# Fitting a helical minibinder to a leucine-rich repeat protein

How does a small protein cover exposed hydrophobic side chains while accommodating the charged and polar groups among them? That was the problem posed by this site on a leucine-rich repeat-containing protein from Pseudobacteriovorax antillogorgiicola. Every structure and every effect of a change described here was computed, not measured.

The target sequence: MIDSIRLRILFLMSLIHSVSSYGTEKAACPEGQSWNDTWKACLLTIPSCAEQEYLDQASMTCKAIRSYVDKESCQRQGLRFDQKSRNCQPLNFVDRCESSEHSYDFLRTMSIIVNSLQAKSCREAFEEIERTKSLKLNDPHFVVGSLEPLRYLPNLEYLDLSYQRLDHIDDLSELKRLKTVVITGNDIQDLSPIKGIRGLQLIDHSDEDHSAPADNSLVY

The 66-residue starting binder: MSKLVEQLAASYTRKEIIEIKQESEWLITEGEASEEEAEGYSQVIMLVAMMLIVRKLKGLDKGEDQ

Predicted structure:
Amino acid sequence: MIDSIRLRILFLMSLIHSVSSYGTEKAACPEGQSWNDTWKACLLTIPSCAEQEYLDQASMTCKAIRSYVDKESCQRQGLRFDQKSRNCQPLNFVDRCESSEHSYDFLRTMSIIVNSLQAKSCREAFEEIERTKSLKLNDPHFVVGSLEPLRYLPNLEYLDLSYQRLDHIDDLSELKRLKTVVITGNDIQDLSPIKGIRGLQLIDHSDEDHSAPADNSLVY
Amino acid sequence: MSKLVEQLAASYTRKEIIEIKQESEWLITEGEASEEEAEGYSQVIMLVAMMLIVRKLKGLDKGEDQ
Repeated sequence: MIDSIRLRILFLMSLIHSVSSYGTEKAACPEGQSWNDTWKACLLTIPSCAEQEYLDQASMTCKAIRSYVDKESCQRQGLRFDQKSRNCQPLNFVDRCESSEHSYDFLRTMSIIVNSLQAKSCREAFEEIERTKSLKLNDPHFVVGSLEPLRYLPNLEYLDLSYQRLDHIDDLSELKRLKTVVITGNDIQDLSPIKGIRGLQLIDHSDEDHSAPADNSLVY
Repeated sequence: MSKLVEQLAASYTRKEIIEIKQESEWLITEGEASEEEAEGYSQVIMLVAMMLIVRKLKGLDKGEDQ
């Protein structure tokens, strides 16, 4: 049993190492590619496909266009497939919230926001986003990473960021409806991002001792 | 990387992911890991933490014991 778990750990390590990018100048380009001085990279010589075909980037070969658009075709274009219209559509909140393309710091904050909305998923959280005017991200056991995800809550009037180990708040500048922000227990030196928010009440009680150490075991 | 995390999050149960995370943490603190080994275990811990977050955000934990 222990050997099985450790074999899985070793497997995951090998996957991590195989995904590393190779970002330096090469002496010669592989077959089917040519060096481009503008981009400092080898670029594929992309074949032209017939009118009823598309270029499959995994194989670099032309494949027949299906008679209808499907989920995989939309994903290759950076879009979502809408089942009702059977068309590709722009990404919505749920698509962006569910995306694993964000950094760990972004994902950590998004998970904490979803939890604070008492939702079990991005889809459940979406039902609450437009009516959410108050958000408390003040549990020292669940420290946010990036504040960038707060842009999905443009109607916020009250935001508590106490004890979040923040040193900057630039992402708050877009939250024009804020009336109260609590920044107690952070290390923020530059308040200019929120000075343009008319009538904002800033609460900072950072000289008060507040505590026991954080327990980070439950952020999932 | 993001496609890898998404595929792995769907391929493991929540229990398996937590067991991998706990064993990796144990190997760092109790297993006398070298600095190189500990860095590798830390990378796995980050990966599985991302897998857990992705599972929650996508609602993949629904129907599993939590």

The binder's three helices met the target's N-terminal helix, around Leu12, and a second region running from Glu98 to Cys122. Each trial changed the parent, meaning the best binder so far. Residues belong to the binder unless identified as the target's.

## The rim and the helical faces

The first trial, glutamate 6 to aspartate with lysine 21 to asparagine, left predicted binding about the same. Asp6 gained a hydrogen bond to target Ser100, while Asn21 lost lysine's bond to target Tyr220. These effects may have cancelled, and the parent stayed.

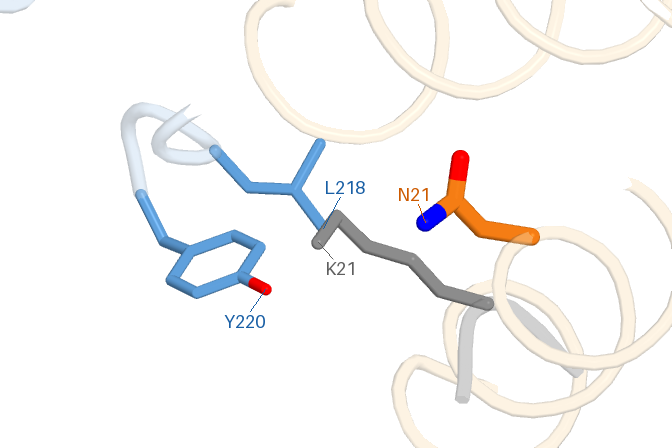
Lysine 21 to asparagine near target Leu218 and Tyr220, with the old side chain gray, the new one orange and the target blue. Here and below, any dashes link polar atoms that lie close in one sampled model; the discussion ignores those that don't recur across predictions.

Serine 24 to alanine, glutamine 43 to alanine and leucine 57 to glutamate were together computed to be unfavorable. No reliable binding arrangement emerged. In the parent, Gln43 hydrogen-bonded to target His17, and Leu57 nestled against target Met110, Val114 and Cys122, a nonpolar setting probably ill suited to a carboxylate.

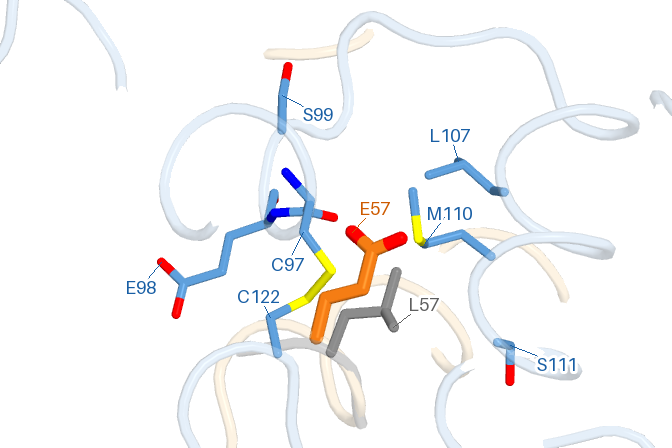
Leucine 57 to glutamate, overlaid on the parent's pose, near target Glu98, Met110 and Cys122.

Tryptophan 26 to phenylalanine, valine 44 to proline and leucine 52 to alanine were predicted to diminish binding greatly, leaving the placement uncertain. Val44 had rested on target Leu12 and Met13, and Leu52 on target Tyr220. Proline lacks a backbone amide hydrogen and may have disrupted the third helix.

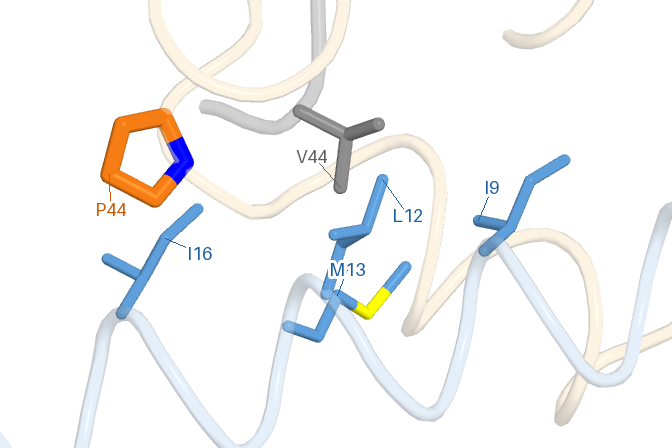
Valine 44 to proline, overlaid on the parent's pose, near target Ile9, Leu12, Met13 and Ile16.

Glutamate 16 to glutamine with alanine 49 to aspartate was predicted to boost binding. Asp49 kept alanine's contact with target Tyr104 and added a hydrogen bond, plausible chemistry beside a tyrosine hydroxyl. Gln16 merely grazed target Arg8. Neither was tested alone, and both entered the new parent.

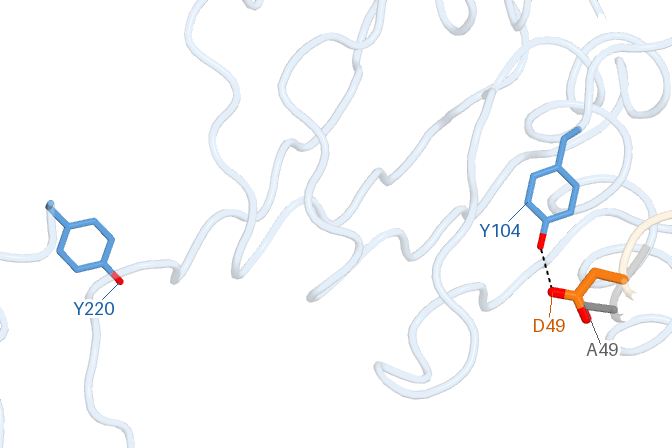
Alanine 49 to aspartate beside target Tyr104 and Tyr220.

## The end of the third helix and the middle of the second

Next came glutamate 19 to methionine and lysine 58 to glutamate, computed to be strongly unfavorable. The complex was poorly defined. Glu19 had hardly engaged the target, but Lys58 had lain against target Glu98 and hydrogen-bonded to its backbone. Reversing that charge may have introduced repulsion.

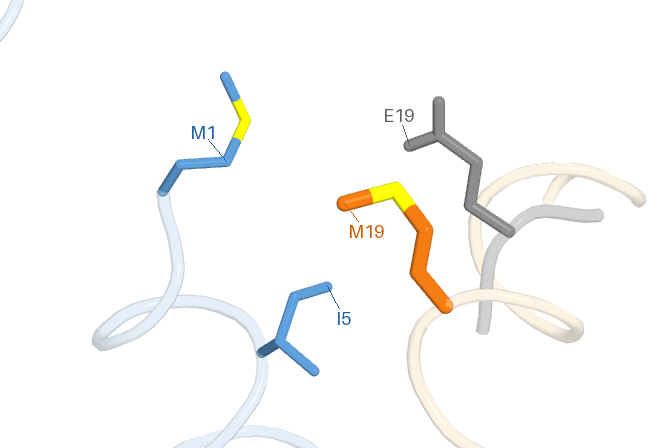
Glutamate 19 to methionine near target Met1 and Ile5.

A large fall in predicted binding followed glutamine 43 to asparagine, leucine 57 to threonine and glycine 59 to histidine. With no dependable structure, the explanation was tentative: shorter side chains might have lost Gln43's reach to target Ile16 and Leu57's to target Met110 and Val114.

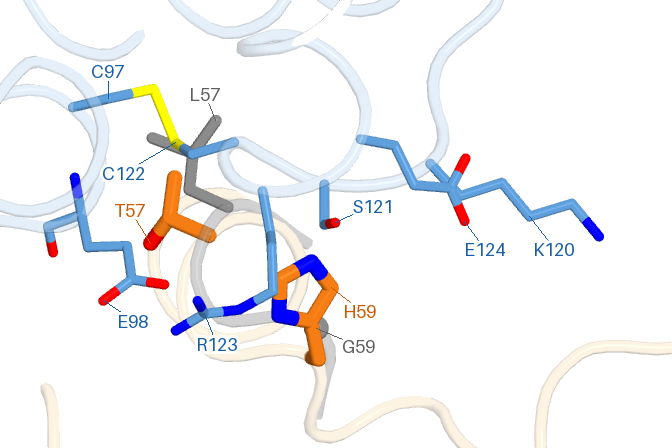
Leucine 57 to threonine and glycine 59 to histidine, overlaid on the parent's pose, near target Glu98, Ser121 and Cys122.

Returning glutamine 16 to glutamate while changing leucine 57 to methionine was computed to be unfavorable, and the binder's position became doubtful. Methionine is also nonpolar, so leucine's branched shape may have mattered against target Met110 and Val114, although the reversion could also have contributed.

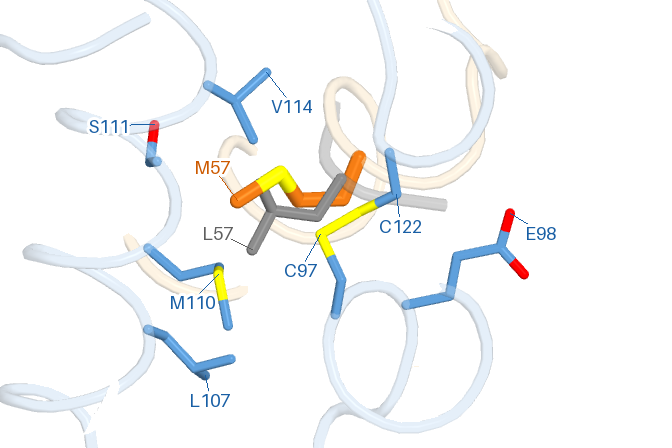
Leucine 57 to methionine among target Met110, Val114 and Cys122.

Isoleucine 20 to valine with leucine 57 to histidine was predicted to diminish binding, again without a trustworthy arrangement. Valine offered less surface where Ile20 had met target Arg8 and Leu12, and histidine brought a polar ring to Leu57's hydrophobic site.

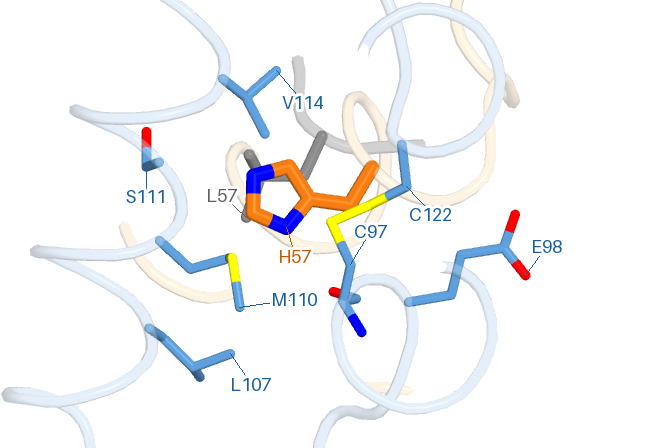
Leucine 57 to histidine among target Met110, Val114 and Cys122.

Glutamate 19 to lysine, isoleucine 20 to phenylalanine and glutamate 23 to aspartate were computed to be roughly neutral. Phe20 lay against target Ile9 and Leu12, and Asp23 moved the salt bridge from target Arg6 to Arg8, which Lys19 approached with a like charge. Trp26 and Leu27 gained contact with target Ile5, while Leu8 and Tyr12 lost contacts. This face apparently tolerated some rearrangement, but the parent was retained.

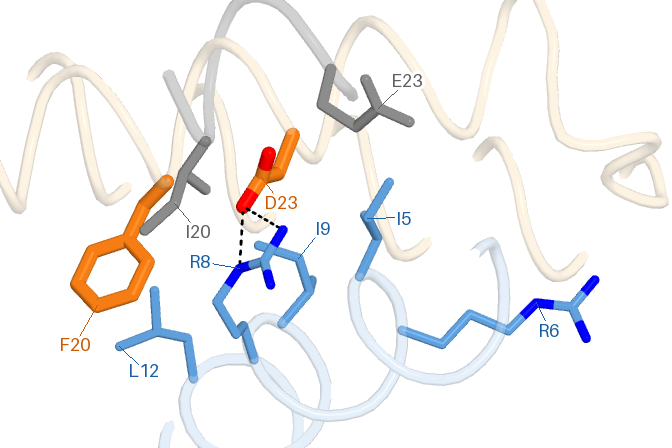
Glutamate 23 to aspartate and isoleucine 20 to phenylalanine near target Arg6, Arg8, Ile9 and Leu12.

## Across both target patches

The combination of glutamate 6 to glutamine, isoleucine 20 to methionine, valine 48 to leucine and leucine 57 to glutamate was predicted to diminish binding sharply. No credible complex resulted. Glu6 had hydrogen-bonded to target Ser100, but the likelier problem was a charge at position 57, close to nonpolar residues and target Glu98.

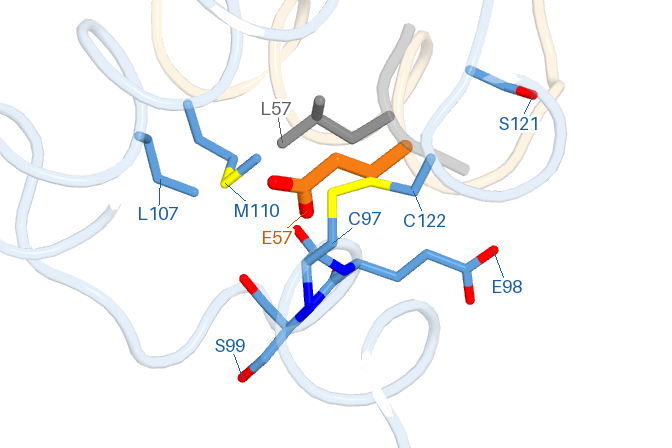
Leucine 57 to glutamate, overlaid on the parent's pose, near target Glu98, Met110 and Cys122.

Isoleucine 20 to aspartate, isoleucine 53 to glutamate, lysine 56 to leucine and leucine 57 to tryptophan were computed to be highly unfavorable. The docking was unresolved. Acids replaced the isoleucines that had covered target Leu12 and Leu107, leucine could not make Lys56's hydrogen bond to target Asn115, and tryptophan may have been too bulky.

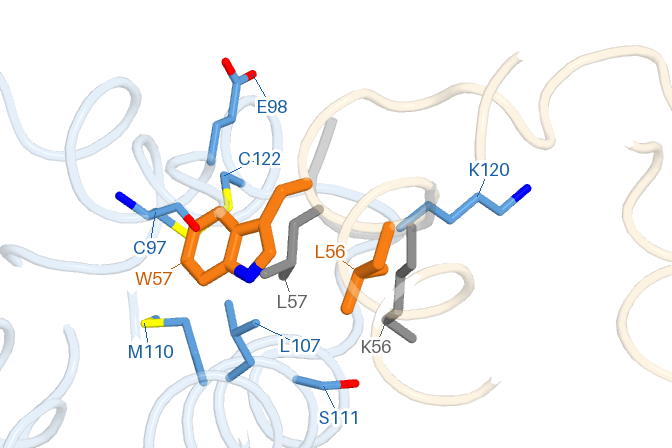
Leucine 57 to tryptophan and lysine 56 to leucine, overlaid on the parent's pose, near target Met110, Ser111 and Cys122.

Predicted binding dropped steeply with glutamate 6 to alanine, leucine 8 to valine, leucine 57 to phenylalanine and aspartate 65 to serine. The placement was unreliable. Alanine could not reproduce Glu6's bond to target Ser100, valine offered less reach toward target Leu12 and Leu15, and phenylalanine may have fitted Leu57's niche poorly.

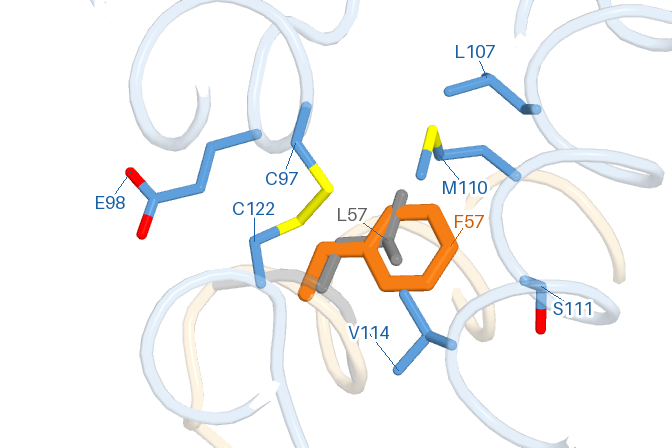
Leucine 57 to phenylalanine, overlaid on the parent's pose, near target Met110, Val114 and Cys122.

Isoleucine 20 to methionine, glutamine 43 to glutamate, methionine 50 to leucine and lysine 58 to leucine were jointly computed to be unfavorable, with no settled binding mode. Losing the positive charge beside target Glu98, adding an acid near target Ile16 or reshaping Met50's contact with target Tyr104 could each have contributed.

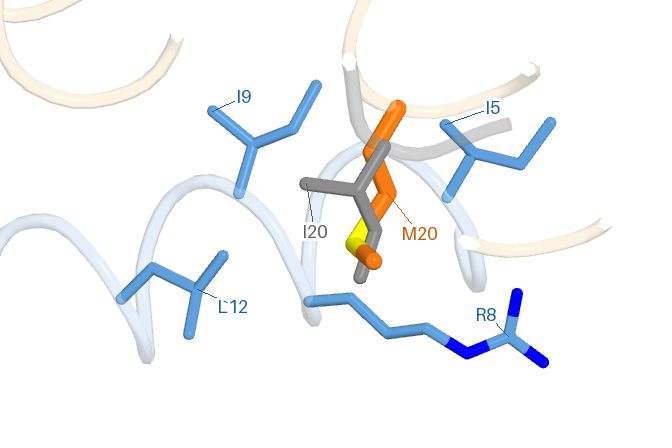
Isoleucine 20 to methionine near target Arg8, Ile9 and Leu12.

## Around target Tyr104 and Ser111

Leucine 27 to phenylalanine, tyrosine 41 to histidine, isoleucine 53 to methionine and lysine 56 to histidine were predicted to boost binding. Lys56 had hydrogen-bonded to target Asn115. His56 instead bonded to target Ser111 and the Ala119 backbone, its ring resting against target Val114, Asn115 and Lys120. Met53 kept isoleucine's contacts and reached target Leu218. Phe27 met target Arg6, while His41 retained target Met13 but lost Ile9. Histidine's mix of flat surface and polar nitrogens seemed well suited to position 56, though no change was isolated. All four were carried forward.

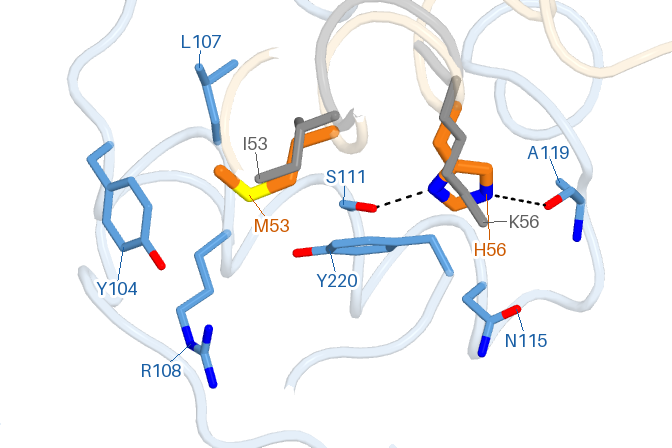
Lysine 56 to histidine and isoleucine 53 to methionine near target Tyr104, Ser111, Asn115 and Ala119.

Isoleucine 20 to methionine, methionine 46 to tryptophan and aspartate 61 to asparagine were computed to be strongly favorable, and became the new parent. Met20 still touched target Arg8, Ile9 and Leu12, Trp46 still met target Tyr104, and Asn61 only brushed target Tyr220. Elsewhere, Gln16, Val44 and Asp49 gained contacts with target Arg8, Ile9 and Val219, respectively. Tryptophan's broad ring may have covered the tyrosine better, but the contacts did not fully explain so large a gain. Met20's earlier appearances in unfavorable combinations showed how little a grouped result says about one change.

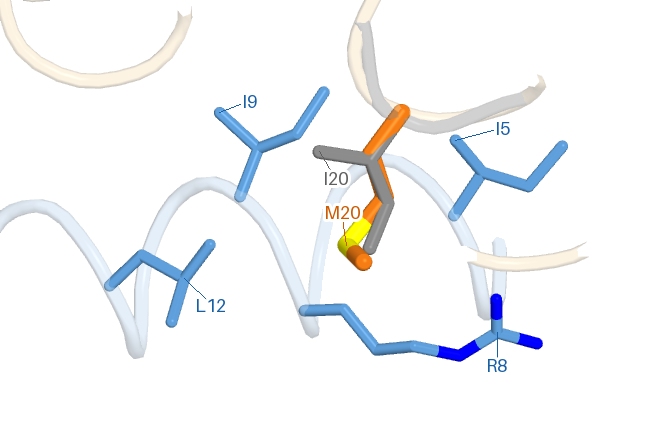
Isoleucine 20 to methionine beside target Ile5, Arg8, Ile9 and Leu12.

Valine 48 to tryptophan with histidine 56 to serine was predicted to diminish binding greatly. Trp48 settled against target Leu12, but Ser56 lost histidine's hydrogen bonds and kept contact only with target Tyr220. Leu8, Gln16 and Met20 also lost contacts along the target's N-terminal helix. Serine was probably too short, and the tryptophan may have displaced its neighbors.

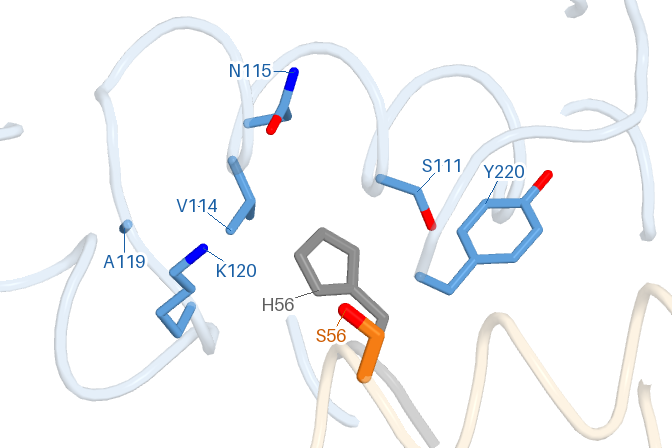
Histidine 56 to serine near target Ser111, Asn115, Ala119 and Tyr220.

## Along the target's N-terminal helix

Leucine 8 to glutamate, glutamate 19 to phenylalanine, valine 44 to isoleucine and lysine 58 to phenylalanine were computed to be very unfavorable. The geometry was uncertain. A charge replaced the leucine that had covered target Leu12 and Leu15, and the lysine beside target Glu98 was gone, either of which was a plausible cost.

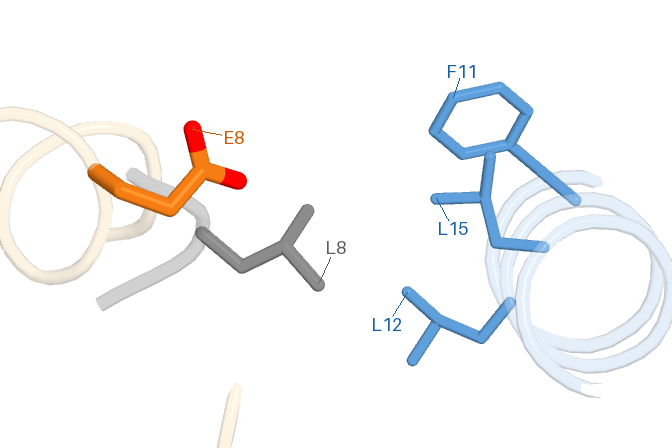
Leucine 8 to glutamate, overlaid on the parent's pose, near target Phe11, Leu12 and Leu15.

Tyrosine 12 to asparagine, arginine 14 to lysine, glutamate 19 to lysine and leucine 47 to valine were predicted to diminish binding. Lys14 preserved arginine's hydrogen bond to the target's Tyr220 backbone, and Lys19 made no lasting contact. Asn12 lost tyrosine's contact with target Arg8, while Val47 no longer reached target Leu12 and Ile16. The smaller side chains probably left this helix less well covered.

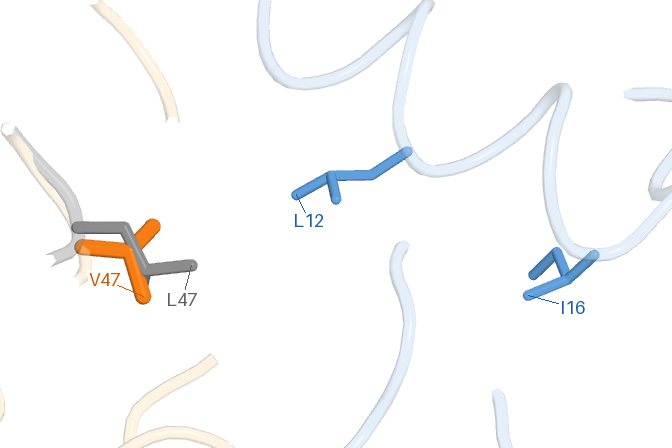
Leucine 47 to valine near target Leu12 and Ile16.

## The whole interface

The best design was the parent that had acquired Met20, Trp46 and Asn61, while keeping Gln16, Phe27, His41, Asp49, Met53 and His56. Its modelled interface was confident, and its predicted binding far exceeded the starting binder's.

Its sequence: MSKLVEQLAASYTRKQIIEMKQESEWFITEGEASEEEAEGHSQVIWLVDMMLMVRHLKGLNKGEDQ

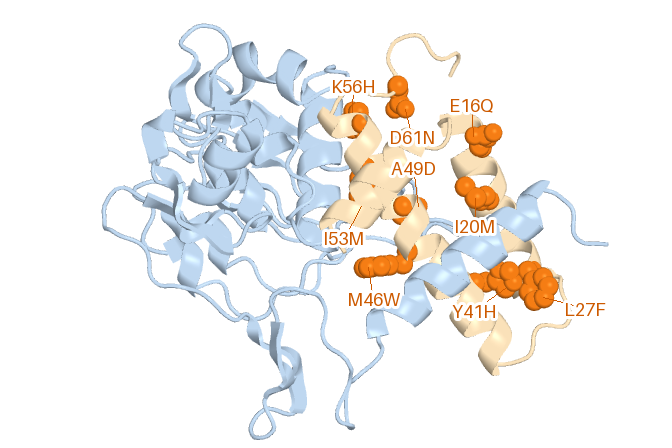
The final complex, with the target pale blue, the binder pale orange and side chains differing from the start as orange spheres.

Because changes came in groups, individual preferences remained inferences. Along target Ile9, Leu12, Leu15 and Ile16, the predictions favored nonpolar coverage from Leu8, Met20, Val44 and Leu47, with Glu23 pairing with target Arg6. Around target Tyr104, they favored substantial hydrophobic side chains at 46, 50 and 53, alongside a hydrogen-bond acceptor at 49. Farther along, they favored a hydrogen-bonding ring at 56, leucine at 57 against target Met110, Val114 and Cys122, and lysine at 58 beside target Glu98. Every variant replacing Leu57 or Lys58 was computed to be unfavorable. The predictions argued against charges on the hydrophobic patches, proline within the third helix, and shortening the side chains at 47 and 56.